Side-chain swaps in a minibinder against a plasmid stabilization system protein

A tryptophan on a short strand marked the site, beside a stretch of helices bearing both hydrophobic and charged side chains. The target was a plasmid stabilization system protein from Bacteroidia, possibly one domain of it.

Target sequence: MRKIVWNKYARLDYYKNIDYLLENWDETVTQNFVDAVNKIIEVLKKGQFDFQNTNITNIRRVVLTRQITLFYKTEDHSVELLRFWNNYQNPEQMNI

Starting minibinder, 84 residues: MSQRKLEKRLLFHLKADLAKVTDQDFDKFKAKDVLKIKKEKEKLLKDVEKIKDPKIKKDAEETLKAVLDKLEEIYEEKLEEEAQ

Co-folded model of the target and the binder:
């Protein structure tokens, strides 16, 4: 199984996106986001599958909900969660 | 933000806390680091006690208890490792 590392920005993004979804959508959408995060982390821990490549080596992405995409970095024995990107925010703010 | 919405925000922040402590790798953490995190989360007991909506309050209490129980488990494991 792979170890999960929460990057500082991913930790901040997670709480920030909860606030965004509650303010601009609703609690059902917010619950779906939390559930999706839990499910995706389990898949990544098992290490049998990785999601779509990006243009940056070892950096992958997965759409969690309509609103939020996870970017993560793979290593031999670990996965680093990089960003929980809000798809409706300014794309120029993505720091991958 | 309404009172109920603020209470939901706290609940979802606690659910995020639970996901982190359940799935994050603590290999590089020392027992003292885990204890510090547990003490910071224990401060939320006062905030949860103030929740007015009974369904939100019950869910928040259960979620915070799960967070603190997990951190206690990790803390005890780290103490044992450090004693060897």
């Amino acid at each position: 199984m792979r170890k999960i590392v929460w990057n500082k920005y991913a930790r901040l993004d997670y709480y920030k996106n909860i606030d965004y979804l509650l303010e601009n959508w609703d609690e059902t959408v917010t619950q779906n986001f939390v559930d999706a995060v839990n499910k995706i982390i389990e898949v990544l821990k098992k290490g049998q599958f990785d999601f779509q490549n990006t243009n940056i080596t070892n950096i992958r992405r997965v759409v969690l909900t309509r609103q939020i995409t996870l970017f993560y970095k793979t290593e031999d024995h670990s996965v680093e969660l990089l960003r929980f990107w809000n798809n409706y925010q300014n794309p120029e703010q993505m720091n991958i | 933000m309404s009172q109920r919405k603020l209470e939901k925000r706290l609940l979802f922040h606690l659910k995020a806390d639970l996901a982190k402590v359940t799935d994050q790798d603590f290999d590089k953490f020392k027992a003292k680091d885990v204890l510090k995190i547990k003490k910071e989360k224990e401060k939320l007991l006062k905030d949860v006690e103030k929740i007015k909506d009974p369904k939100i309050k019950k869910d928040a209490e259960e979620t915070l208890k799960a967070v603190l129980d997990k951190l206690e488990e990790i803390y005890e494991e780290k103490l044992e490792e450090e004693a060897q």

The binder met the target through its first helix and the following loop. Every structure here was computed, and every verdict on binding came from a prediction rather than a measurement. Each mutant was made from, and compared with, the best design so far, called the reference.

1. For binding to the target, H13R was predicted to be harmful. In the binder's first helix, His13 had rested on target Tyr15 and hydrogen-bonded to Asp19. Arginine kept the Tyr15 contact and made a salt bridge with Asp19, but binder Lys8 lost its bridge to target Glu27. The starting design remained the reference.

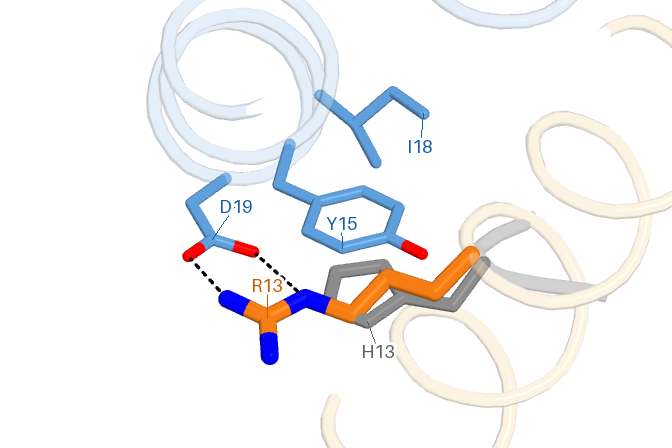
H13R beside target Tyr15, Ile18 and Asp19, with the old side chain gray, the new one orange and target residues blue. Dashes in these pictures mark polar contacts in a single prediction; the text counts only contacts that most of the models share.

2. The K8L mutant was expected to bind far more avidly than the reference, and replaced it. Leucine gave up this helix position's salt bridge to target Glu27 but still lay against that residue. Binder Asp17 gained a backbone hydrogen bond with target Tyr15, and binder Asp23 met target Ile4. Nonpolar packing may have suited position 8 better than an ion pair.

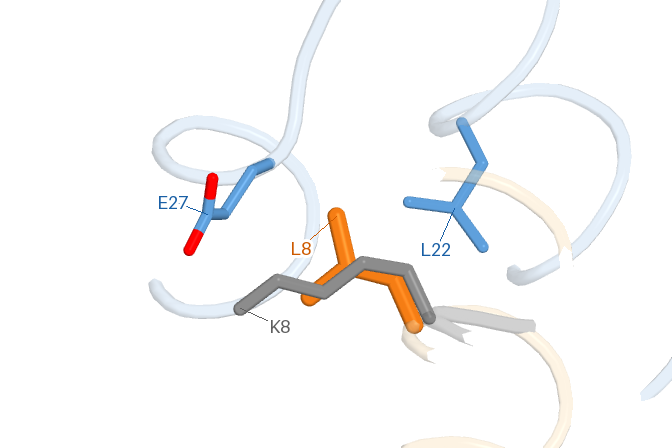
K8L beside target Leu22 and Glu27.

3. The H13K mutant was modelled as associating far less readily than the reference. Lysine traded the hydrogen bond to target Asp19 for a salt bridge and kept Tyr15, but lost histidine's contact with Ile18. Binder Asp17 also lost its backbone hydrogen bond to target Tyr15. As with arginine, a flexible cation seemed a poor substitute for the ring.

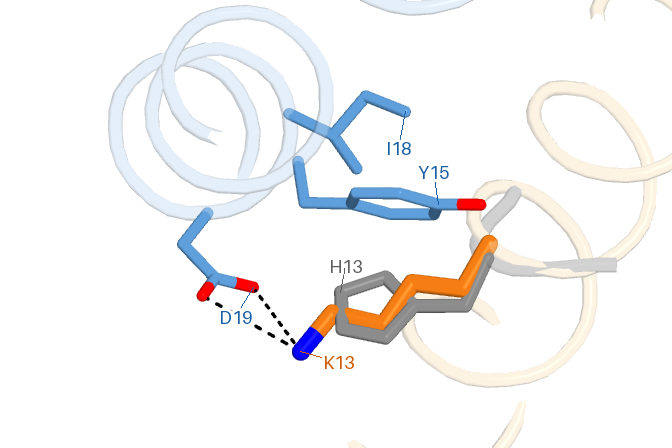
H13K with target Tyr15, Ile18 and Asp19.

4. D23F was predicted to benefit binding and was carried forward. At the helix's end, binder Asp23 had touched target Ile4 and paired with Lys45. Phenylalanine surrendered that salt bridge and settled against Ile4, Asn38, Ile41 and Glu42, plausibly burying more surface. Binder Gln24 gained contact with target Trp6, while binder Asp17 lost its backbone hydrogen bond to target Tyr15.

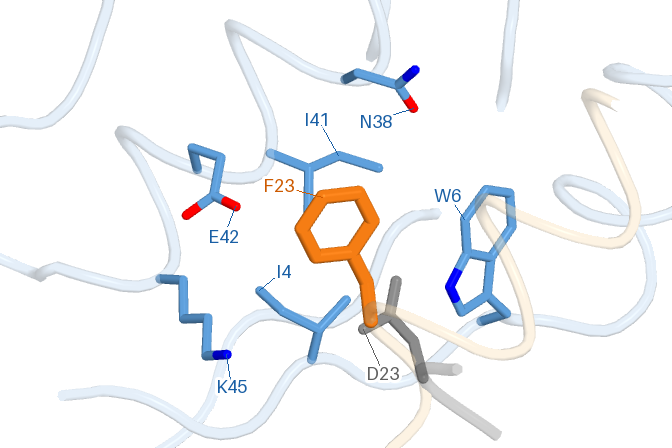
D23F among target Ile4, Trp6, Asn38, Ile41, Glu42 and Lys45.

5. The H13L mutant was expected to bind less avidly than the reference. Leucine still leaned on target Tyr15 but could not hydrogen-bond to Asp19, and binder Leu8 lost a contact with target Leu22. Hydrophobic bulk alone was apparently insufficient at position 13.

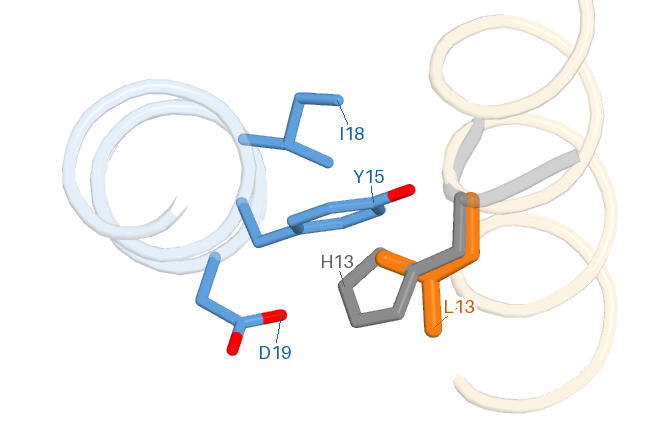
H13L near target Tyr15, Ile18 and Asp19.

6. The K20I mutant was computed to associate more readily and became the reference. Isoleucine retained this helix position's contacts with target Trp6, Arg11 and Tyr15, though not lysine's hydrogen bond to Tyr15. Binder His13 reached target Ile18, and binder Gln24 hydrogen-bonded to the backbone of target Trp6. Removing a positive charge beside target Arg11 may have helped.

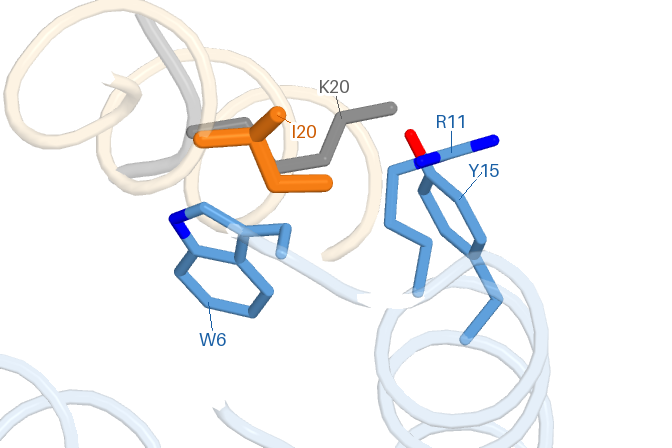
K20I beside target Trp6, Arg11 and Tyr15.

7. For predicted binding, D25N was inconsequential, and the reference stood. Either loop residue lay against target Lys3 and made a backbone-to-backbone hydrogen bond with Ile4, a bond that required no side-chain charge.

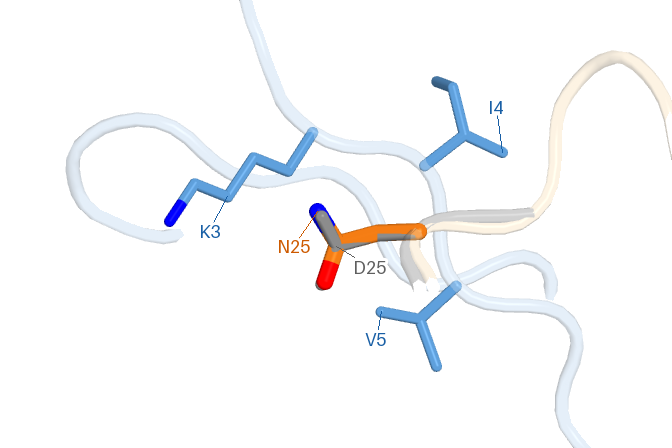
D25N alongside target Lys3, Ile4 and Val5.

8. The I20M mutant was expected to bind about as well as the reference. Methionine preserved isoleucine's contacts and extended to target Tyr14, while binder Gln24 gained a hydrogen bond to target Arg11. These additions brought no evident advantage, so isoleucine stayed.

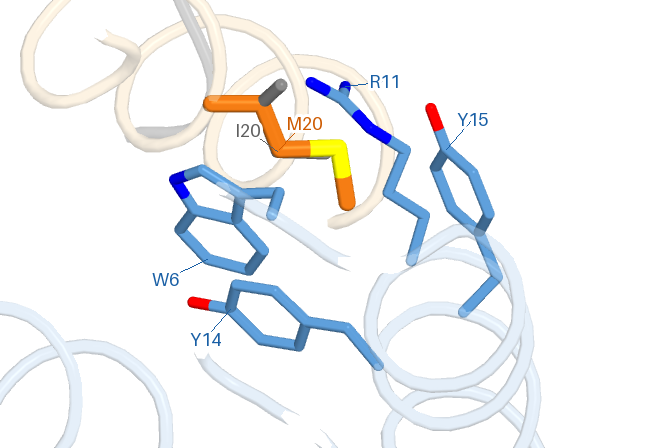
I20M among target Trp6, Arg11, Tyr14 and Tyr15.

9. The L14I mutant was modelled as associating as readily as the reference and was set aside. Although position 14 belonged to the binding helix, neither side chain made lasting contact with the target.

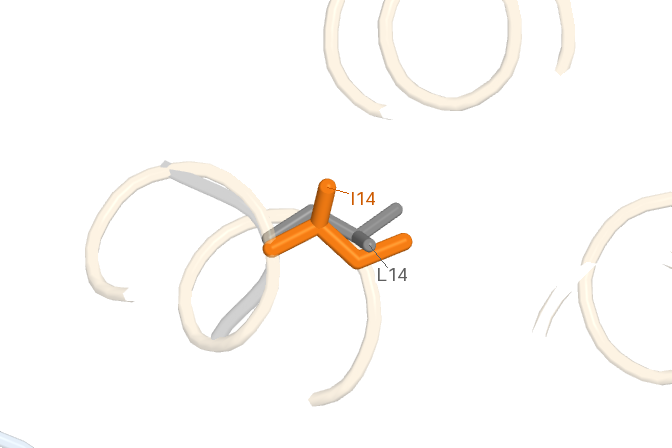
L14I, with no target residue near enough to draw.

10. H13Y made little difference to predicted binding, and histidine stayed. Tyrosine kept the contacts with target Tyr15 and Ile18, and both touched and hydrogen-bonded to Asp19. Packing was lost between binder Arg9 and target Asp19, and between binder Ile20 and target Tyr15. Alone among the replacements here, tyrosine offered a ring with a hydrogen-bonding group, which may explain why it was tolerated.

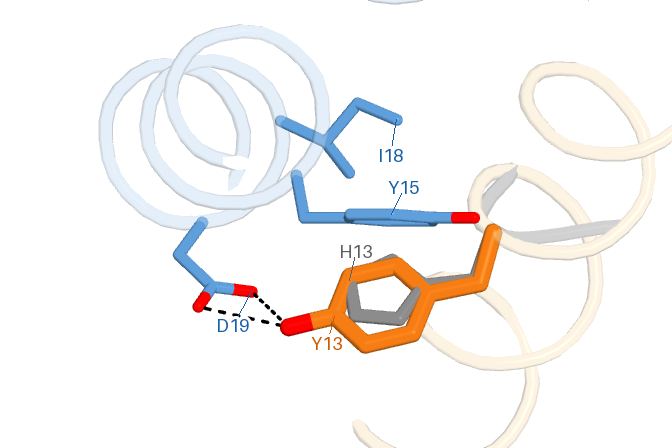
H13Y beside target Tyr15, Ile18 and Asp19.

11. The R4N mutant was expected to bind about as avidly as the reference, which was retained. Early in the helix, binder Arg4 had formed a salt bridge with target Glu27, whereas asparagine found no regular partner. That bridge seemed dispensable.

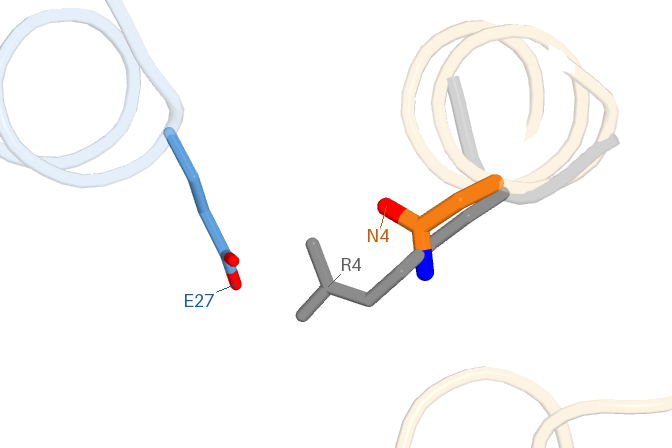
R4N with target Glu27.

12. The F23Y mutant was computed to associate as readily as the reference. Its ring met the same target residues as phenylalanine, with an added hydrogen bond to Glu42. That bond may only have repaid the cost of stripping water from the hydroxyl. Phenylalanine stayed.

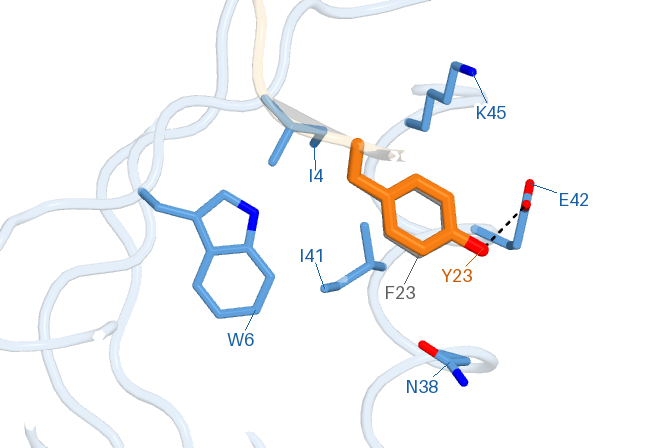
F23Y among target Ile4, Trp6, Asn38, Ile41, Glu42 and Lys45.

13. For binding, A16L was predicted to be very harmful. Binder Ala16 had sat mid-helix against target Tyr14 and Tyr15, and leucine touched both as well as Trp6. The contacts alone did not explain the loss, though a larger side chain may have crowded a closely fitted spot.

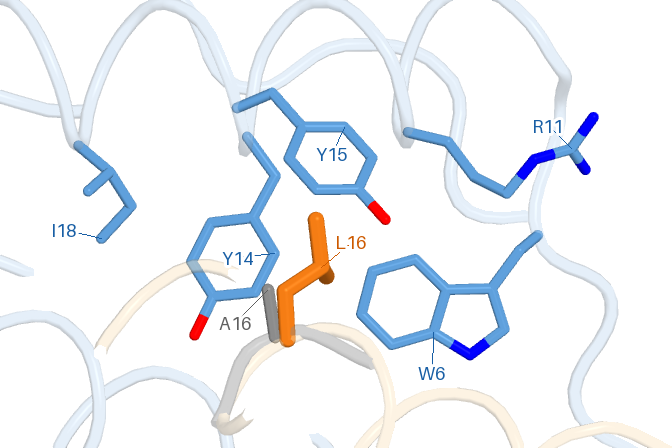
A16L among target Trp6, Arg11, Tyr14, Tyr15 and Ile18.

14. The I20Y mutant was expected to bind about as well as the reference and was not kept. Tyrosine held target Trp6 and Arg11 but lost Tyr15. With isoleucine, methionine and tyrosine comparable, position 20 appeared to favor uncharged bulk over any particular shape.

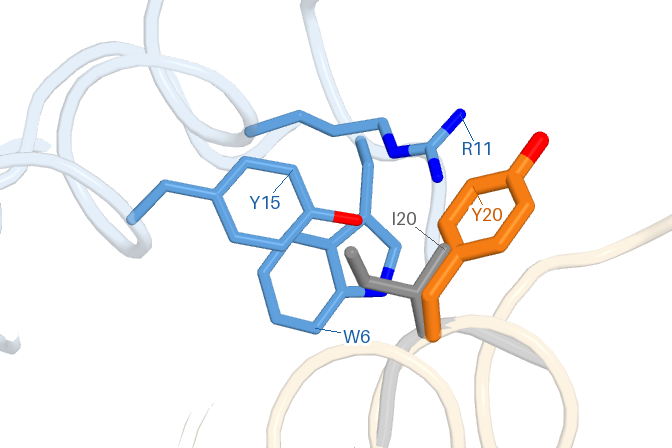
I20Y near target Trp6, Arg11 and Tyr15.

15. The A19S mutant was modelled as associating as readily as the reference. Serine kept this helix position against target Trp6 and added hydrogen bonds to Tyr14 and Asn38, while binder Lys15 lost contact with target Val34. Gains and costs may have cancelled, and alanine stayed.

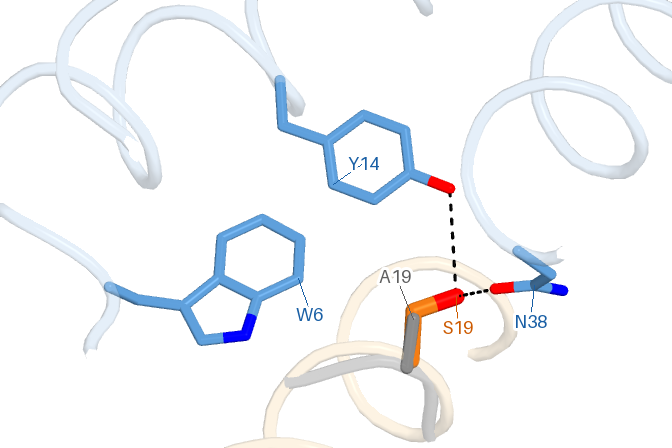
A19S beside target Trp6, Tyr14 and Asn38.

16. D27E was predicted to be inconsequential for binding and was not adopted. Either acid in the binder loop formed a salt bridge with target Lys3, so the extra length seemed immaterial.

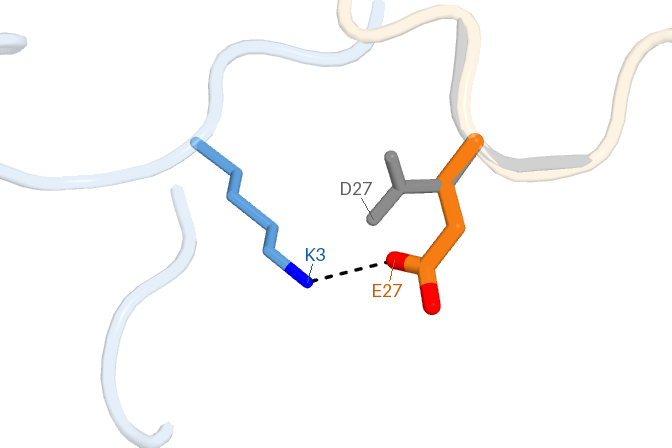
D27E with target Lys3.

17. The Q24L mutant was expected to bind less avidly than the reference. In the loop, binder Gln24 had rested on target Trp6 and hydrogen-bonded to its backbone, whereas leucine touched Arg11 instead. Binder His13 lost target Ile18, and binder Phe23 lost target Asn38 and Glu42. Although binder Asp25 gained a salt bridge to target Lys3, removing the amide may have loosened the wider fit.

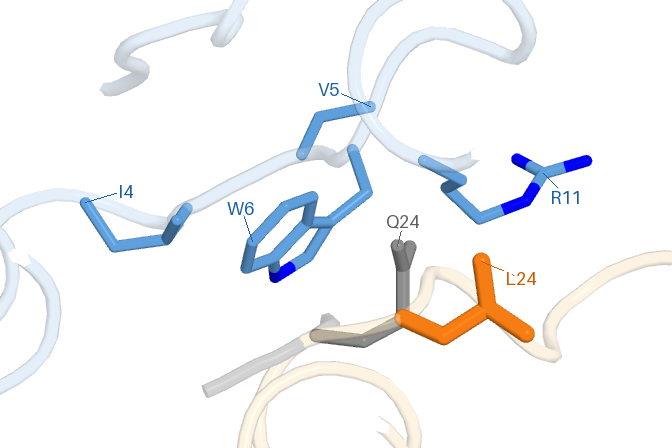
Q24L alongside target Ile4, Val5, Trp6 and Arg11.

18. The F12L mutant was computed to associate as readily as the reference. From the helix, binder Phe12 had spanned target Ile18, Leu22, Glu27, Thr30, Gln31 and Val34. Leucine kept only Ile18, Leu22 and Thr30, perhaps the part that mattered most. Binder Arg9 gained contact with target Leu22, and binder Lys15 lost its hydrogen bond to target Gln31. Phenylalanine was retained.

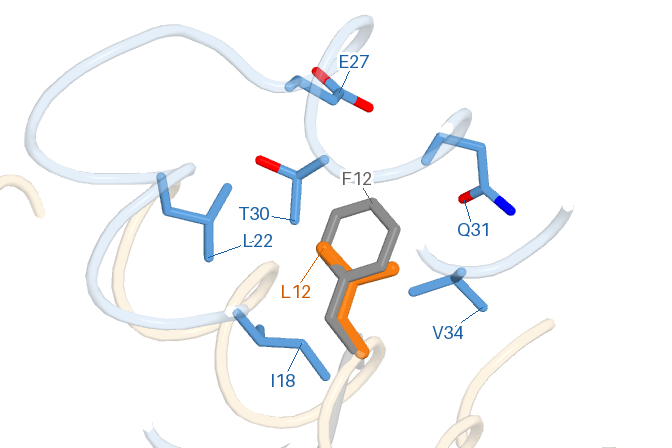
F12L among target Ile18, Leu22, Glu27, Thr30, Gln31 and Val34.

19. For predicted binding, M1N was inconsequential, leaving the reference unchanged. The binder's terminal methionine had only grazed target Glu23, and asparagine made no persistent contact.

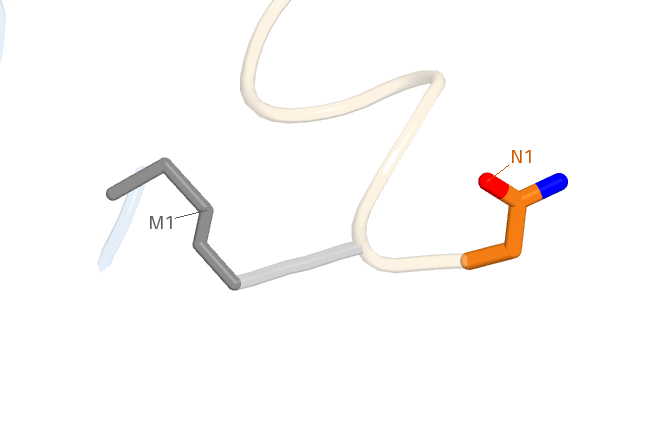
M1N, with the old binder overlaid on the new pose and no target residue near enough to draw.

The best design carried K8L/K20I/D23F. It was predicted to bind far better than the start, and its interface was modelled with confidence.

Final sequence: MSQRKLELRLLFHLKADLAIVTFQDFDKFKAKDVLKIKKEKEKLLKDVEKIKDPKIKKDAEETLKAVLDKLEEIYEEKLEEEAQ

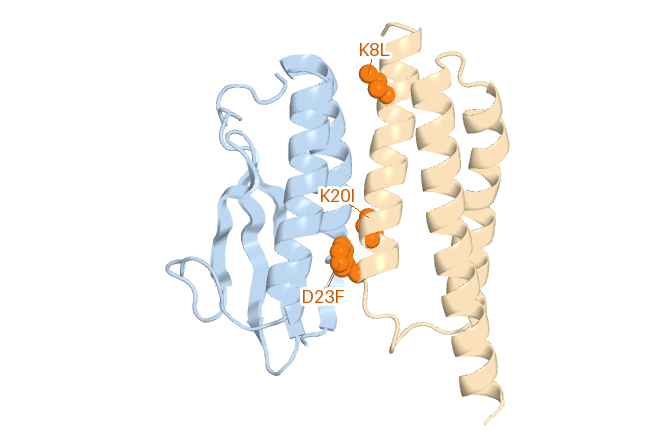
The final complex, with the target pale blue, the binder pale orange and the K8L/K20I/D23F side chains as orange spheres.

The predictions favored a binder helix with a largely nonpolar face: leucine at position 8 against target Leu22 and Glu27, uncharged bulk at 20 against target Trp6 and Arg11, and an aromatic ring at 23 against target Ile4 and Ile41. Binder position 12 accepted phenylalanine or leucine over target Ile18 and Leu22, while position 16 favored small alanine beside target Tyr14 and Tyr15.

The favored polar contacts were specific: histidine or tyrosine at binder position 13, hydrogen-bonding to target Asp19, and glutamine at 24, reaching the backbone of target Trp6. The predictions argued against lysine or arginine at 13, leucine at 13, 16 or 24, and the original charges at 8, 20 and 23. Extra hydrogen bonds or salt bridges did not by themselves improve predicted binding.